Student: An arginine stands out at this site, on a strand between a proline and a lysine. It belongs to our target, the PadR family transcriptional regulator PadR from Sphingobacteriaceae.

The target sequence, possibly one domain of the protein: MEELLKNWQVQINKGFYPYIILKSLISRKQYGYSLIVSINDQMGLNVSEGTIYPILIRLNEIGLINSEWVERKSGIPRKYYELSENGMKTIEHMEFLIEGYVKQMKQIS

The starting minibinder, of 86 residues: GEEAEIERYAERLRRYIEANPDMDPAEFRSAVSDYADYAAFQLTGLKVHAPEYYRGLLPSDGERVLEVTRRMLRAALAEKRRRAAQ

The two are predicted to dock like this:
């Protein structure tokens, strides 16, 4: 039973990472490491770059986030991500689906 | 030529690594991977995503980081030539 719930929570988290990433970009653009730190702080998680970067790449490929390199005076360029217009619309649709799904599941039985 | 361009990018990365010996490992790998993607795009116009090549590397592994970066840039240039020959 404990093993089932632990594994189930891992799978639930995987399904939400795209939504969590998009939400984290609402207030400001961020680079990949700052996103990982933000997600771990807000969600009480310990996710790695190996989990988050593939999702960032896919979200960029389908146009929900944009990326650009930002030059720094005393360093090397960093890659920043920001929410696109379609990304913002997608957040709204995801929230509608989440709310509806919870309501529907409560009716099972 | 191409090798001189590769060394120019590698030298800029070397200076960054030397200036940041105590950087958090995850932040370090993120910065190095972003830079490699940038350099490959500047040289070739190709978008490269290779964060896995820097897995486990620390700022103290500077020579290994530079060698990985040179290899990546050579591979990106070879890919550019292959596409041009199609």
């Amino acid at each position: 039973m404990e093993e089932l719930l632990k594994n189930w929570q891992v799978q639930i988290n995987k399904g939400f990472y795209p939504y969590i990433i998009l939400k984290s970009l609402i207030s400001r653009k961020q680079y990949g490491y700052s996103l990982i730190v933000s997600i771990n702080d807000q969600m009480g998680l310990n996710v790695s770059e190996g989990t988050i970067y593939p999702i960032l790449i896919r979200l960029n490929e389908i146009g929900l986030i944009n990326s650009e390199w930002v030059e720094r005076k005393s360093g090397i360029p960093r890659k920043y991500y920001e929410l696109s217009e379609n990304g913002m619309k997608t957040i709204e649709h995801m929230e509608f689906l989440i709310e509806g799904y919870v309501k529907q599941m409560k009716q099972i039985s | 030529g191409e090798e001189a361009e590769i060394e120019r990018y590698a030298e800029r990365l070397r200076r960054y690594i030397e200036a940041n010996p105590d950087m958090d490992p995850a932040e370090f790998r993120s910065a190095v991977s972003d830079y490699a993607d940038y350099a490959a795009f500047q040289l070739t116009g190709l978008k490269v995503h290779a964060p896995e090549y820097y897995r486990g590397l620390l700022p103290s592994d500077g020579e290994r980081v530079l060698e990985v970066t040179r290899r990546m840039l050579r591979a990106a240039l070879a890919e550019k030539r292959r596409r041009a020959a199609q």

How is each substitution in the binder judged?

Tutor: Against the incumbent, the best design so far. The structures, and every verdict on whether binding strengthens, weakens or holds, come from computation rather than measurement.

Student: What does S30D do, in the binder's second helix?

Tutor: It ranks about level with the start and is not kept. Ser30 hydrogen-bonds to the target's Tyr53 and Arg78. Aspartate keeps the Tyr53 bond, forms a salt bridge with Arg78, rests against target Gly32 and Tyr33, and bonds to the Tyr33 backbone. The contacts don't explain why this brings no gain.

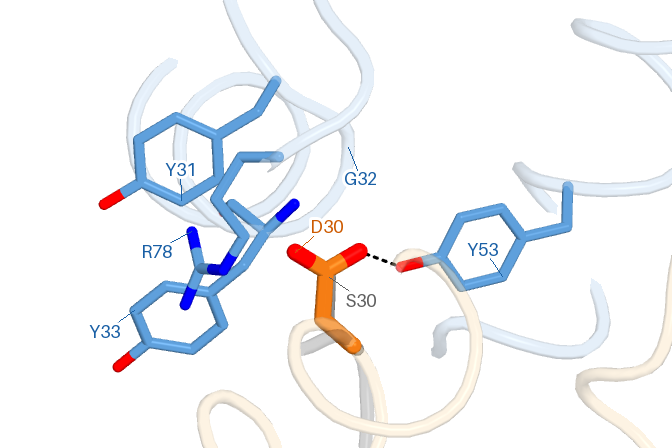
S30D beside target Tyr33, Tyr53 and Arg78, with the old side chain gray, the new one orange and target residues blue. Dashes in these pictures mark polar contacts in a single prediction; only those that persist from model to model count as bonds in the text.

Student: And H49W, in a binder loop?

Tutor: Predicted affinity holds steady. His49 lies against the target's Ile57, and tryptophan also reaches Tyr53 and Lys79, apparently to little benefit. The start remains the incumbent.

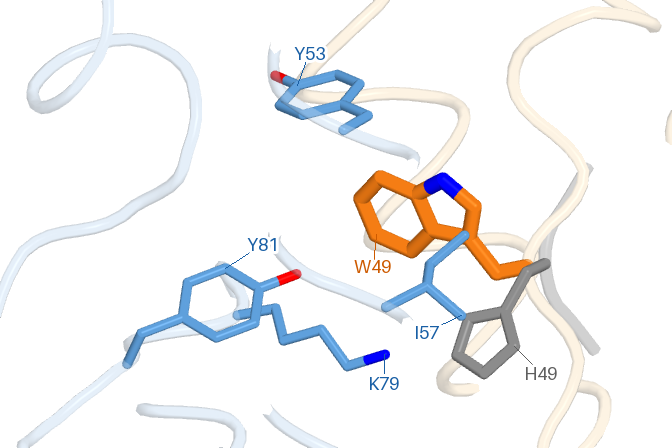
H49W with target Tyr53, Ile57 and Lys79.

Student: What about Y35S, in the second helix?

Tutor: The predicted effect is neutral, so Tyr35 stays. Its ring covers Ile76 and Pro77 in a target loop. Serine meets only Ile76, while binder Asp34 gains contact with target Arg78. The ring seems dispensable.

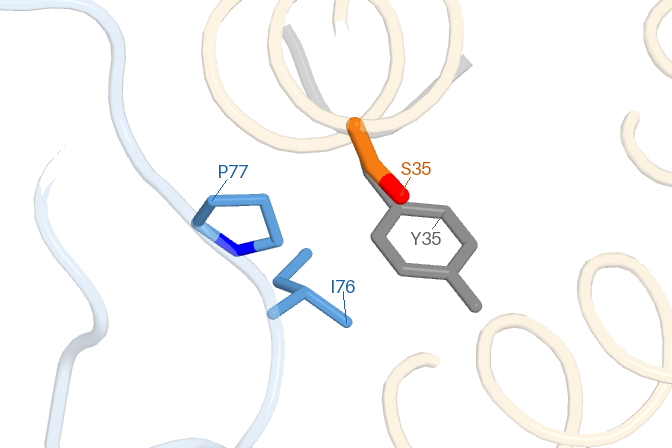
Y35S with target Ile76 and Pro77.

Student: Back in the loop, how does H49S fare?

Tutor: It ranks about the same and is set aside. Serine still touches the target's Ile57, as binder Pro51 now does too. With small and large residues both tolerated, position 49 looks undemanding.

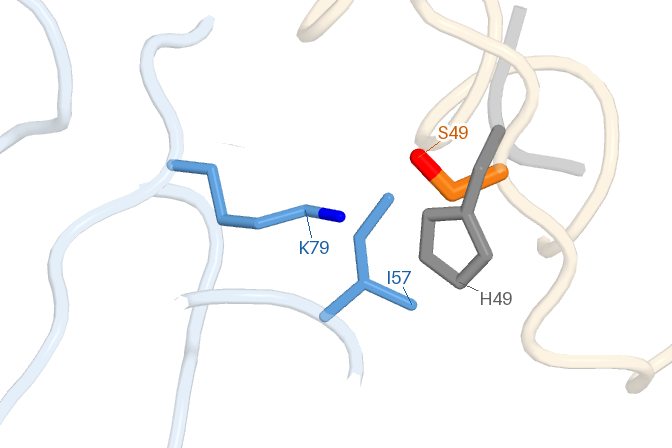
H49S near target Ile57 and Lys79.

Student: What if S30G removes that side chain?

Tutor: The calculation has no real preference, and serine stays. Glycine gives up the hydrogen bonds to target Tyr53 and Arg78 and merely grazes Tyr53, suggesting that serine's bonds are worth little here.

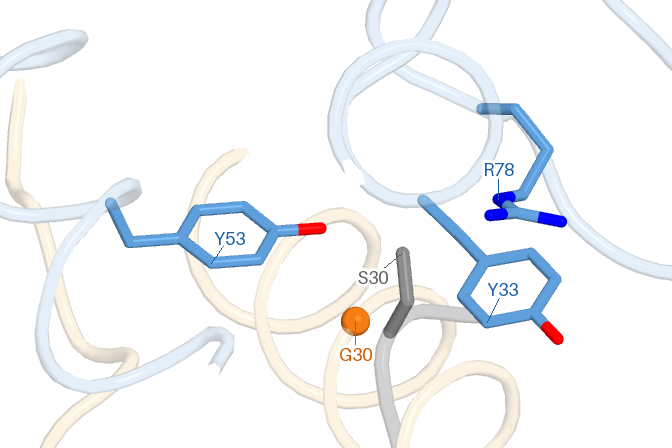
S30G with target Tyr33, Tyr53 and Arg78.

Student: And E27T, a helical turn earlier?

Tutor: It is predicted to bind worse and is dropped. Glu27 leans on the target's Tyr33, which threonine hardly reaches. Binder Asp24 and Ser30 lose their hydrogen bonds to target Tyr33 and Tyr53 respectively, and binder Ala31 leaves target Arg78, although binder His49 gains Tyr53. The short, branched side chain may unsettle how the helix sits.

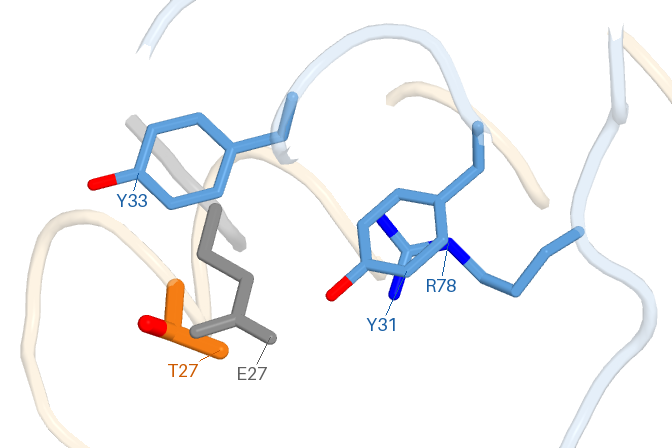
E27T with target Tyr31, Tyr33 and Arg78.

Student: What comes of R29N, in the same helix?

Tutor: Predicted binding is essentially unchanged, so the incumbent stands. Asparagine gives up Arg29's salt bridge to target Glu49 and finds no lasting partner. Some contacts with target Tyr53, Ile57 and Lys79 also go, while binder Glu27 gains a hydrogen bond to target Tyr31. That bridge appears optional.

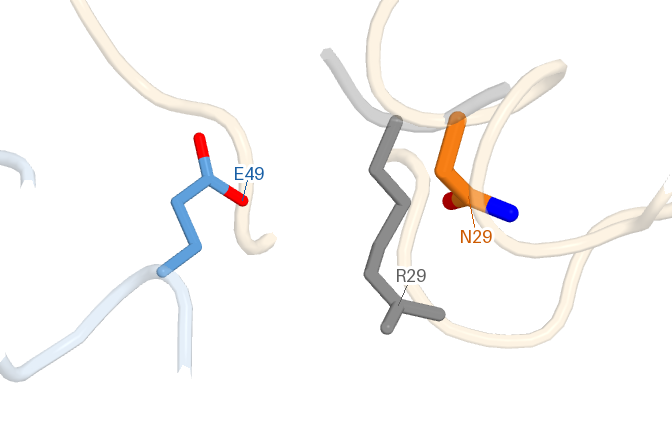
R29N opposite target Glu49.

Student: How about E27D?

Tutor: Predicted affinity rises, and this becomes the incumbent. Asp27 keeps the contact with target Tyr33 and adds a salt bridge to Arg78. The charge is the same, so the shorter side chain probably places its carboxylate better for the arginine.

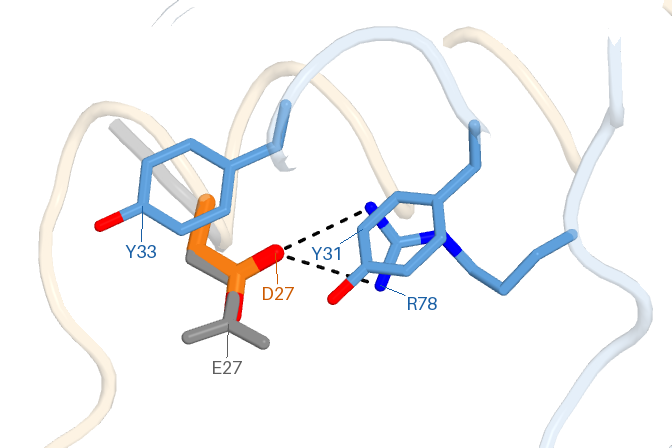
E27D with target Tyr31, Tyr33 and Arg78.

Student: With Asp27 carried forward, what does D34G do, midway along that helix?

Tutor: It ranks lower. Asp34 forms a salt bridge with target Arg78, lies against Lys79 and bonds to its backbone, and makes a backbone hydrogen bond with Trp69. Glycine only brushes Trp69, and other binder contacts with Arg78 and Trp69 fall away. Lost pairing and a more flexible helix could both contribute.

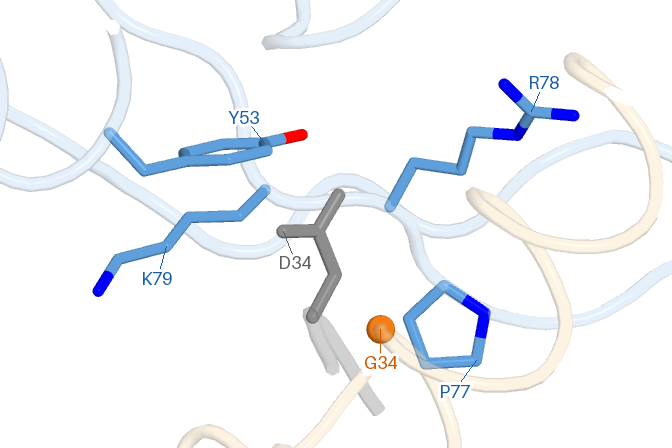
D34G near target Pro77, Arg78 and Lys79.

Student: And A31I, a turn before it?

Tutor: The calculation disfavors it. Ala31 sits against the target's Arg78. Isoleucine reaches Ile76 as well, but binder Ser30 and Asp34 lose their polar links to Arg78, and Asp34 its bond to the target's Lys79 backbone. The bulk likely crowds the arginine away from its partners.

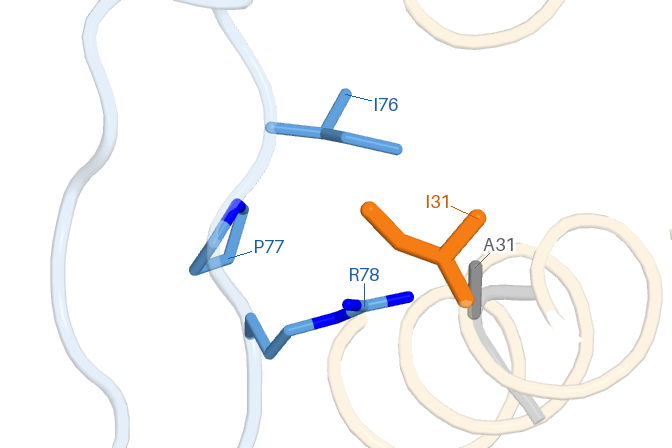
A31I with target Ile76, Pro77 and Arg78.

Student: What happens with Y35F?

Tutor: The ranking hardly moves, and tyrosine is retained. Phenylalanine covers the same target residues, Ile76 and Pro77, so the hydroxyl seems to add little.

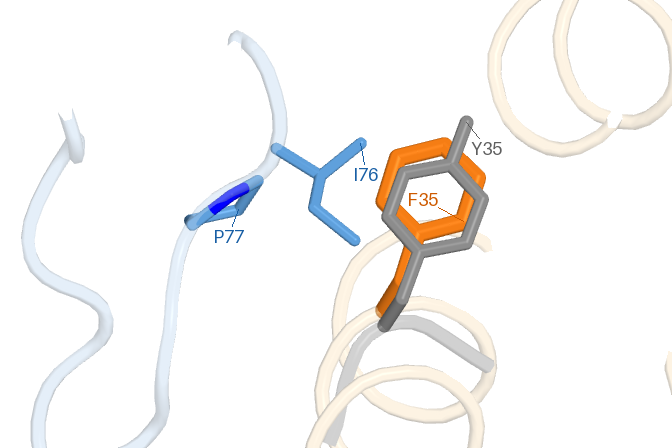
Y35F beside target Ile76 and Pro77.

Student: And adding a hydroxyl with F41Y, late in the second helix?

Tutor: It is predicted to bind about as well and is not adopted. Either ring rests on the target's Trp69, and the hydroxyl finds no new partner.

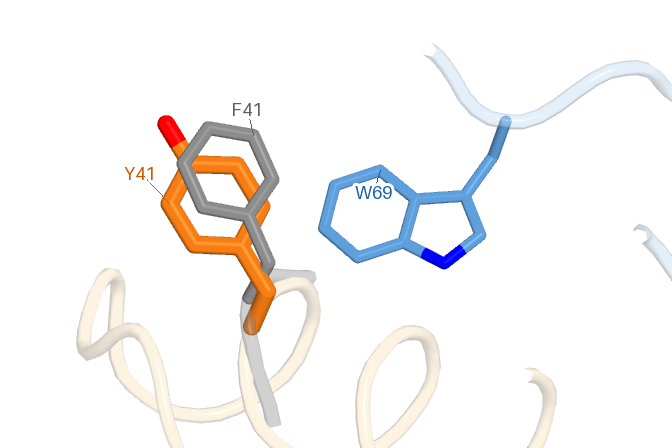
F41Y beside target Trp69.

Student: What does Y35W give?

Tutor: The predicted effect is negative. Tryptophan meets target Ile76 and Pro77 just as tyrosine does, so the contacts offer no explanation. Since serine and phenylalanine are tolerated, the indole may simply be too large beside this loop.

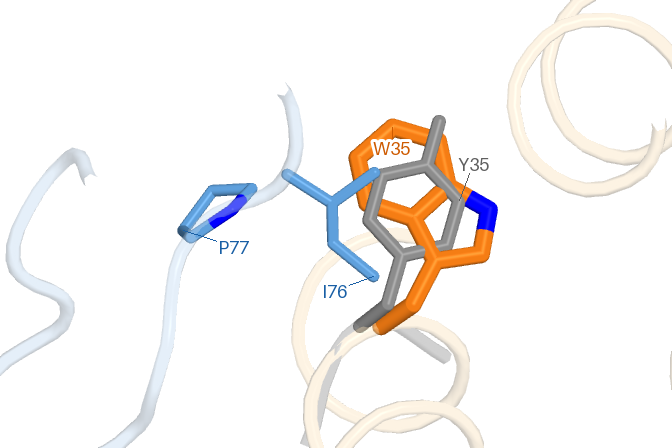
Y35W with target Ile76 and Pro77.

Student: How does D34F do?

Tutor: Predicted affinity falls sharply. The ring touches target Tyr53 and Trp69, but aspartate's salt bridge and hydrogen bonds are gone. Binder Ser30 and Ala31 also lose their links to target Arg78, and binder Phe41 leaves Trp69. Taken with glycine, this suggests the spot needs a compact carboxylate, and that bulk compounds its loss.

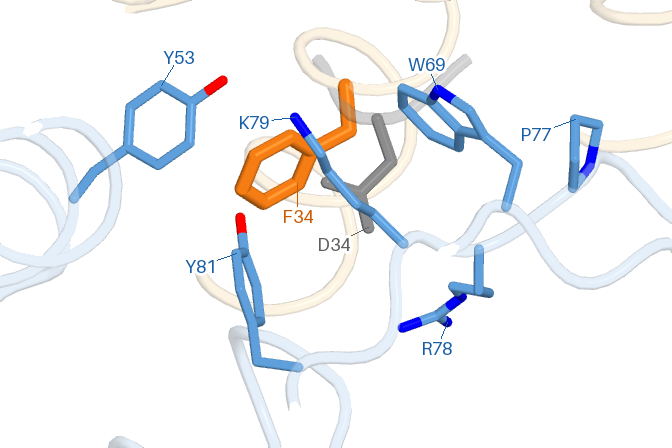
D34F among target Tyr53, Trp69, Arg78 and Lys79.

Student: And D37Y, a turn further along?

Tutor: It ranks far lower. In the incumbent, Asp37 forms a salt bridge with the target's Lys79. Tyrosine trades that for contact with Trp69, while binder Asp34 loses its hydrogen bonds to both residues and binder Arg29 its bridge to target Glu49. Aromatic contact seems a poor replacement for this polar network.

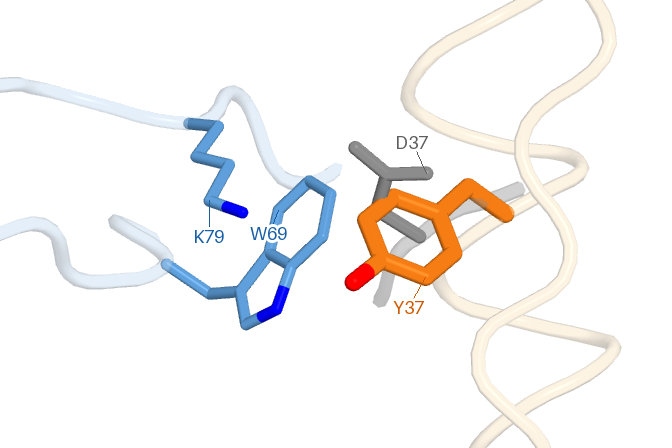
D37Y with target Trp69 and Lys79.

Student: This step repeats S30D, now alongside Asp27. What is the result?

Tutor: It is favored by the calculation and joins the incumbent. As before, aspartate preserves serine's bond to target Tyr53, pairs with Arg78 and bonds to the Tyr33 backbone. It now nestles against Tyr53 as well as Gly32 and Tyr33, and binder Asp24 settles onto Tyr33. Only E27D separates the two backgrounds, so Asp27 may help arrange the site for Asp30.

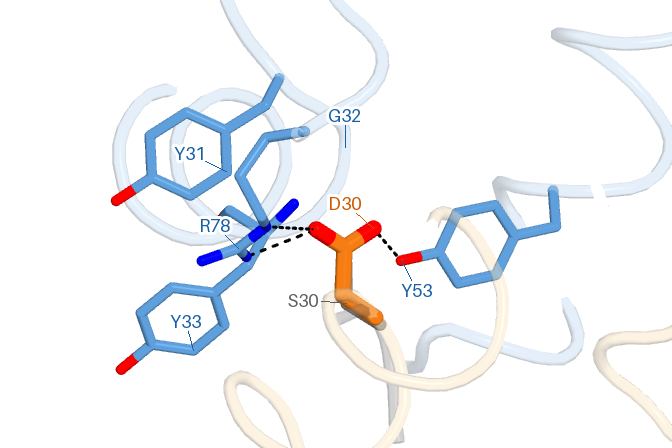
S30D with target Gly32, Tyr33, Tyr53 and Arg78.

Student: What about P51V, in the binder's third helix?

Tutor: It is predicted to bind better and is carried forward. Pro51 has no consistent contact with the target, whereas valine lies against Tyr53, and binder Ala26 gains contact with target Glu49. Nonpolar contact with the ring plausibly helps, though removing proline may also ease the backbone.

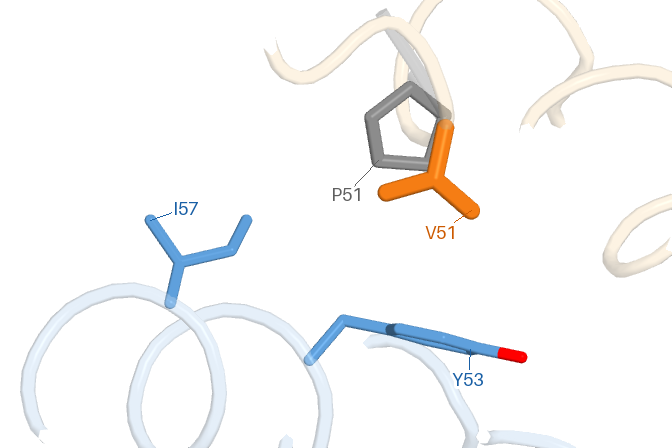
P51V near target Tyr53 and Ile57.

Student: And valine in the second helix, with D30V?

Tutor: That ranks lower, so Asp30 stays. Valine touches target Tyr31, Tyr33, Glu49 and Tyr53, but cannot supply aspartate's hydrogen bonds or its bridge to Arg78. Nearby contacts reshuffle, with binder Asp34 now bonding to Tyr53, apparently without making up the loss.

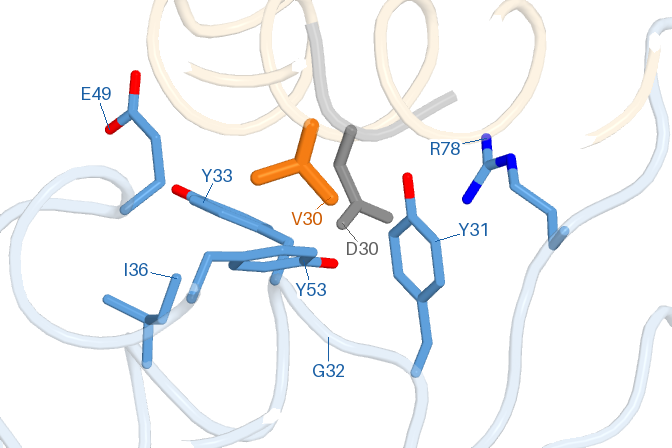
D30V among target Tyr31, Tyr33, Glu49, Tyr53 and Arg78.

Student: What does D30E do?

Tutor: It is predicted to bind far worse. Glutamate retains aspartate's interactions and even adds a bond to the target's Gly32 backbone, so its own contacts don't explain the drop. Elsewhere, binder Ala26, Asp34 and Asp37 lose close packing with target Glu49, Arg78 and Lys79 respectively. Perhaps the extra length displaces the helix.

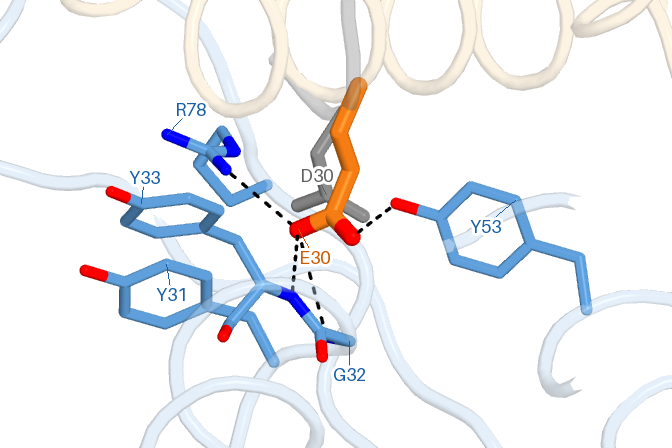
D30E with target Gly32, Tyr33, Tyr53 and Arg78.

Student: Which design is best overall?

Tutor: The one carrying E27D, S30D and P51V. It ranks far above the start, and its interface is predicted with confidence.

Its sequence: GEEAEIERYAERLRRYIEANPDMDPADFRDAVSDYADYAAFQLTGLKVHAVEYYRGLLPSDGERVLEVTRRMLRAALAEKRRRAAQ

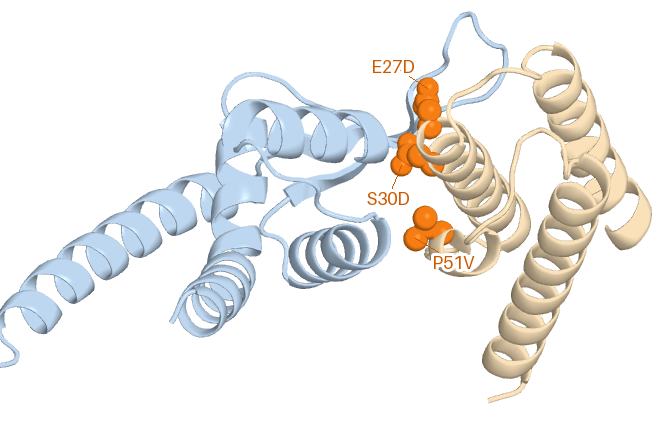
The final complex, with the target pale blue, the binder pale orange and the side chains from E27D, S30D and P51V as orange spheres.

Student: So what does this target want from a binder?

Tutor: The predictions favor a helix that presents short acidic side chains to the target's Arg78 and Lys79. Binder Asp27, Asp30 and Asp34 gather around the arginine, and Asp37 pairs with the lysine. Length matters along with charge, since aspartate outranks glutamate at both 27 and 30, and the gain at 30 appears only with Asp27 present. They also favor a small residue at binder position 31, and valine at 51 against target Tyr53.

Binder positions 29 and 49 tolerate the changes tried, 41 accepts phenylalanine or tyrosine against target Trp69, and 35 accepts serine, phenylalanine or tyrosine. The calculations argue against threonine at 27, valine or glutamate at 30, isoleucine at 31, glycine at 34 and tryptophan at 35, and strongly against trading Asp34 or Asp37 for an aromatic ring.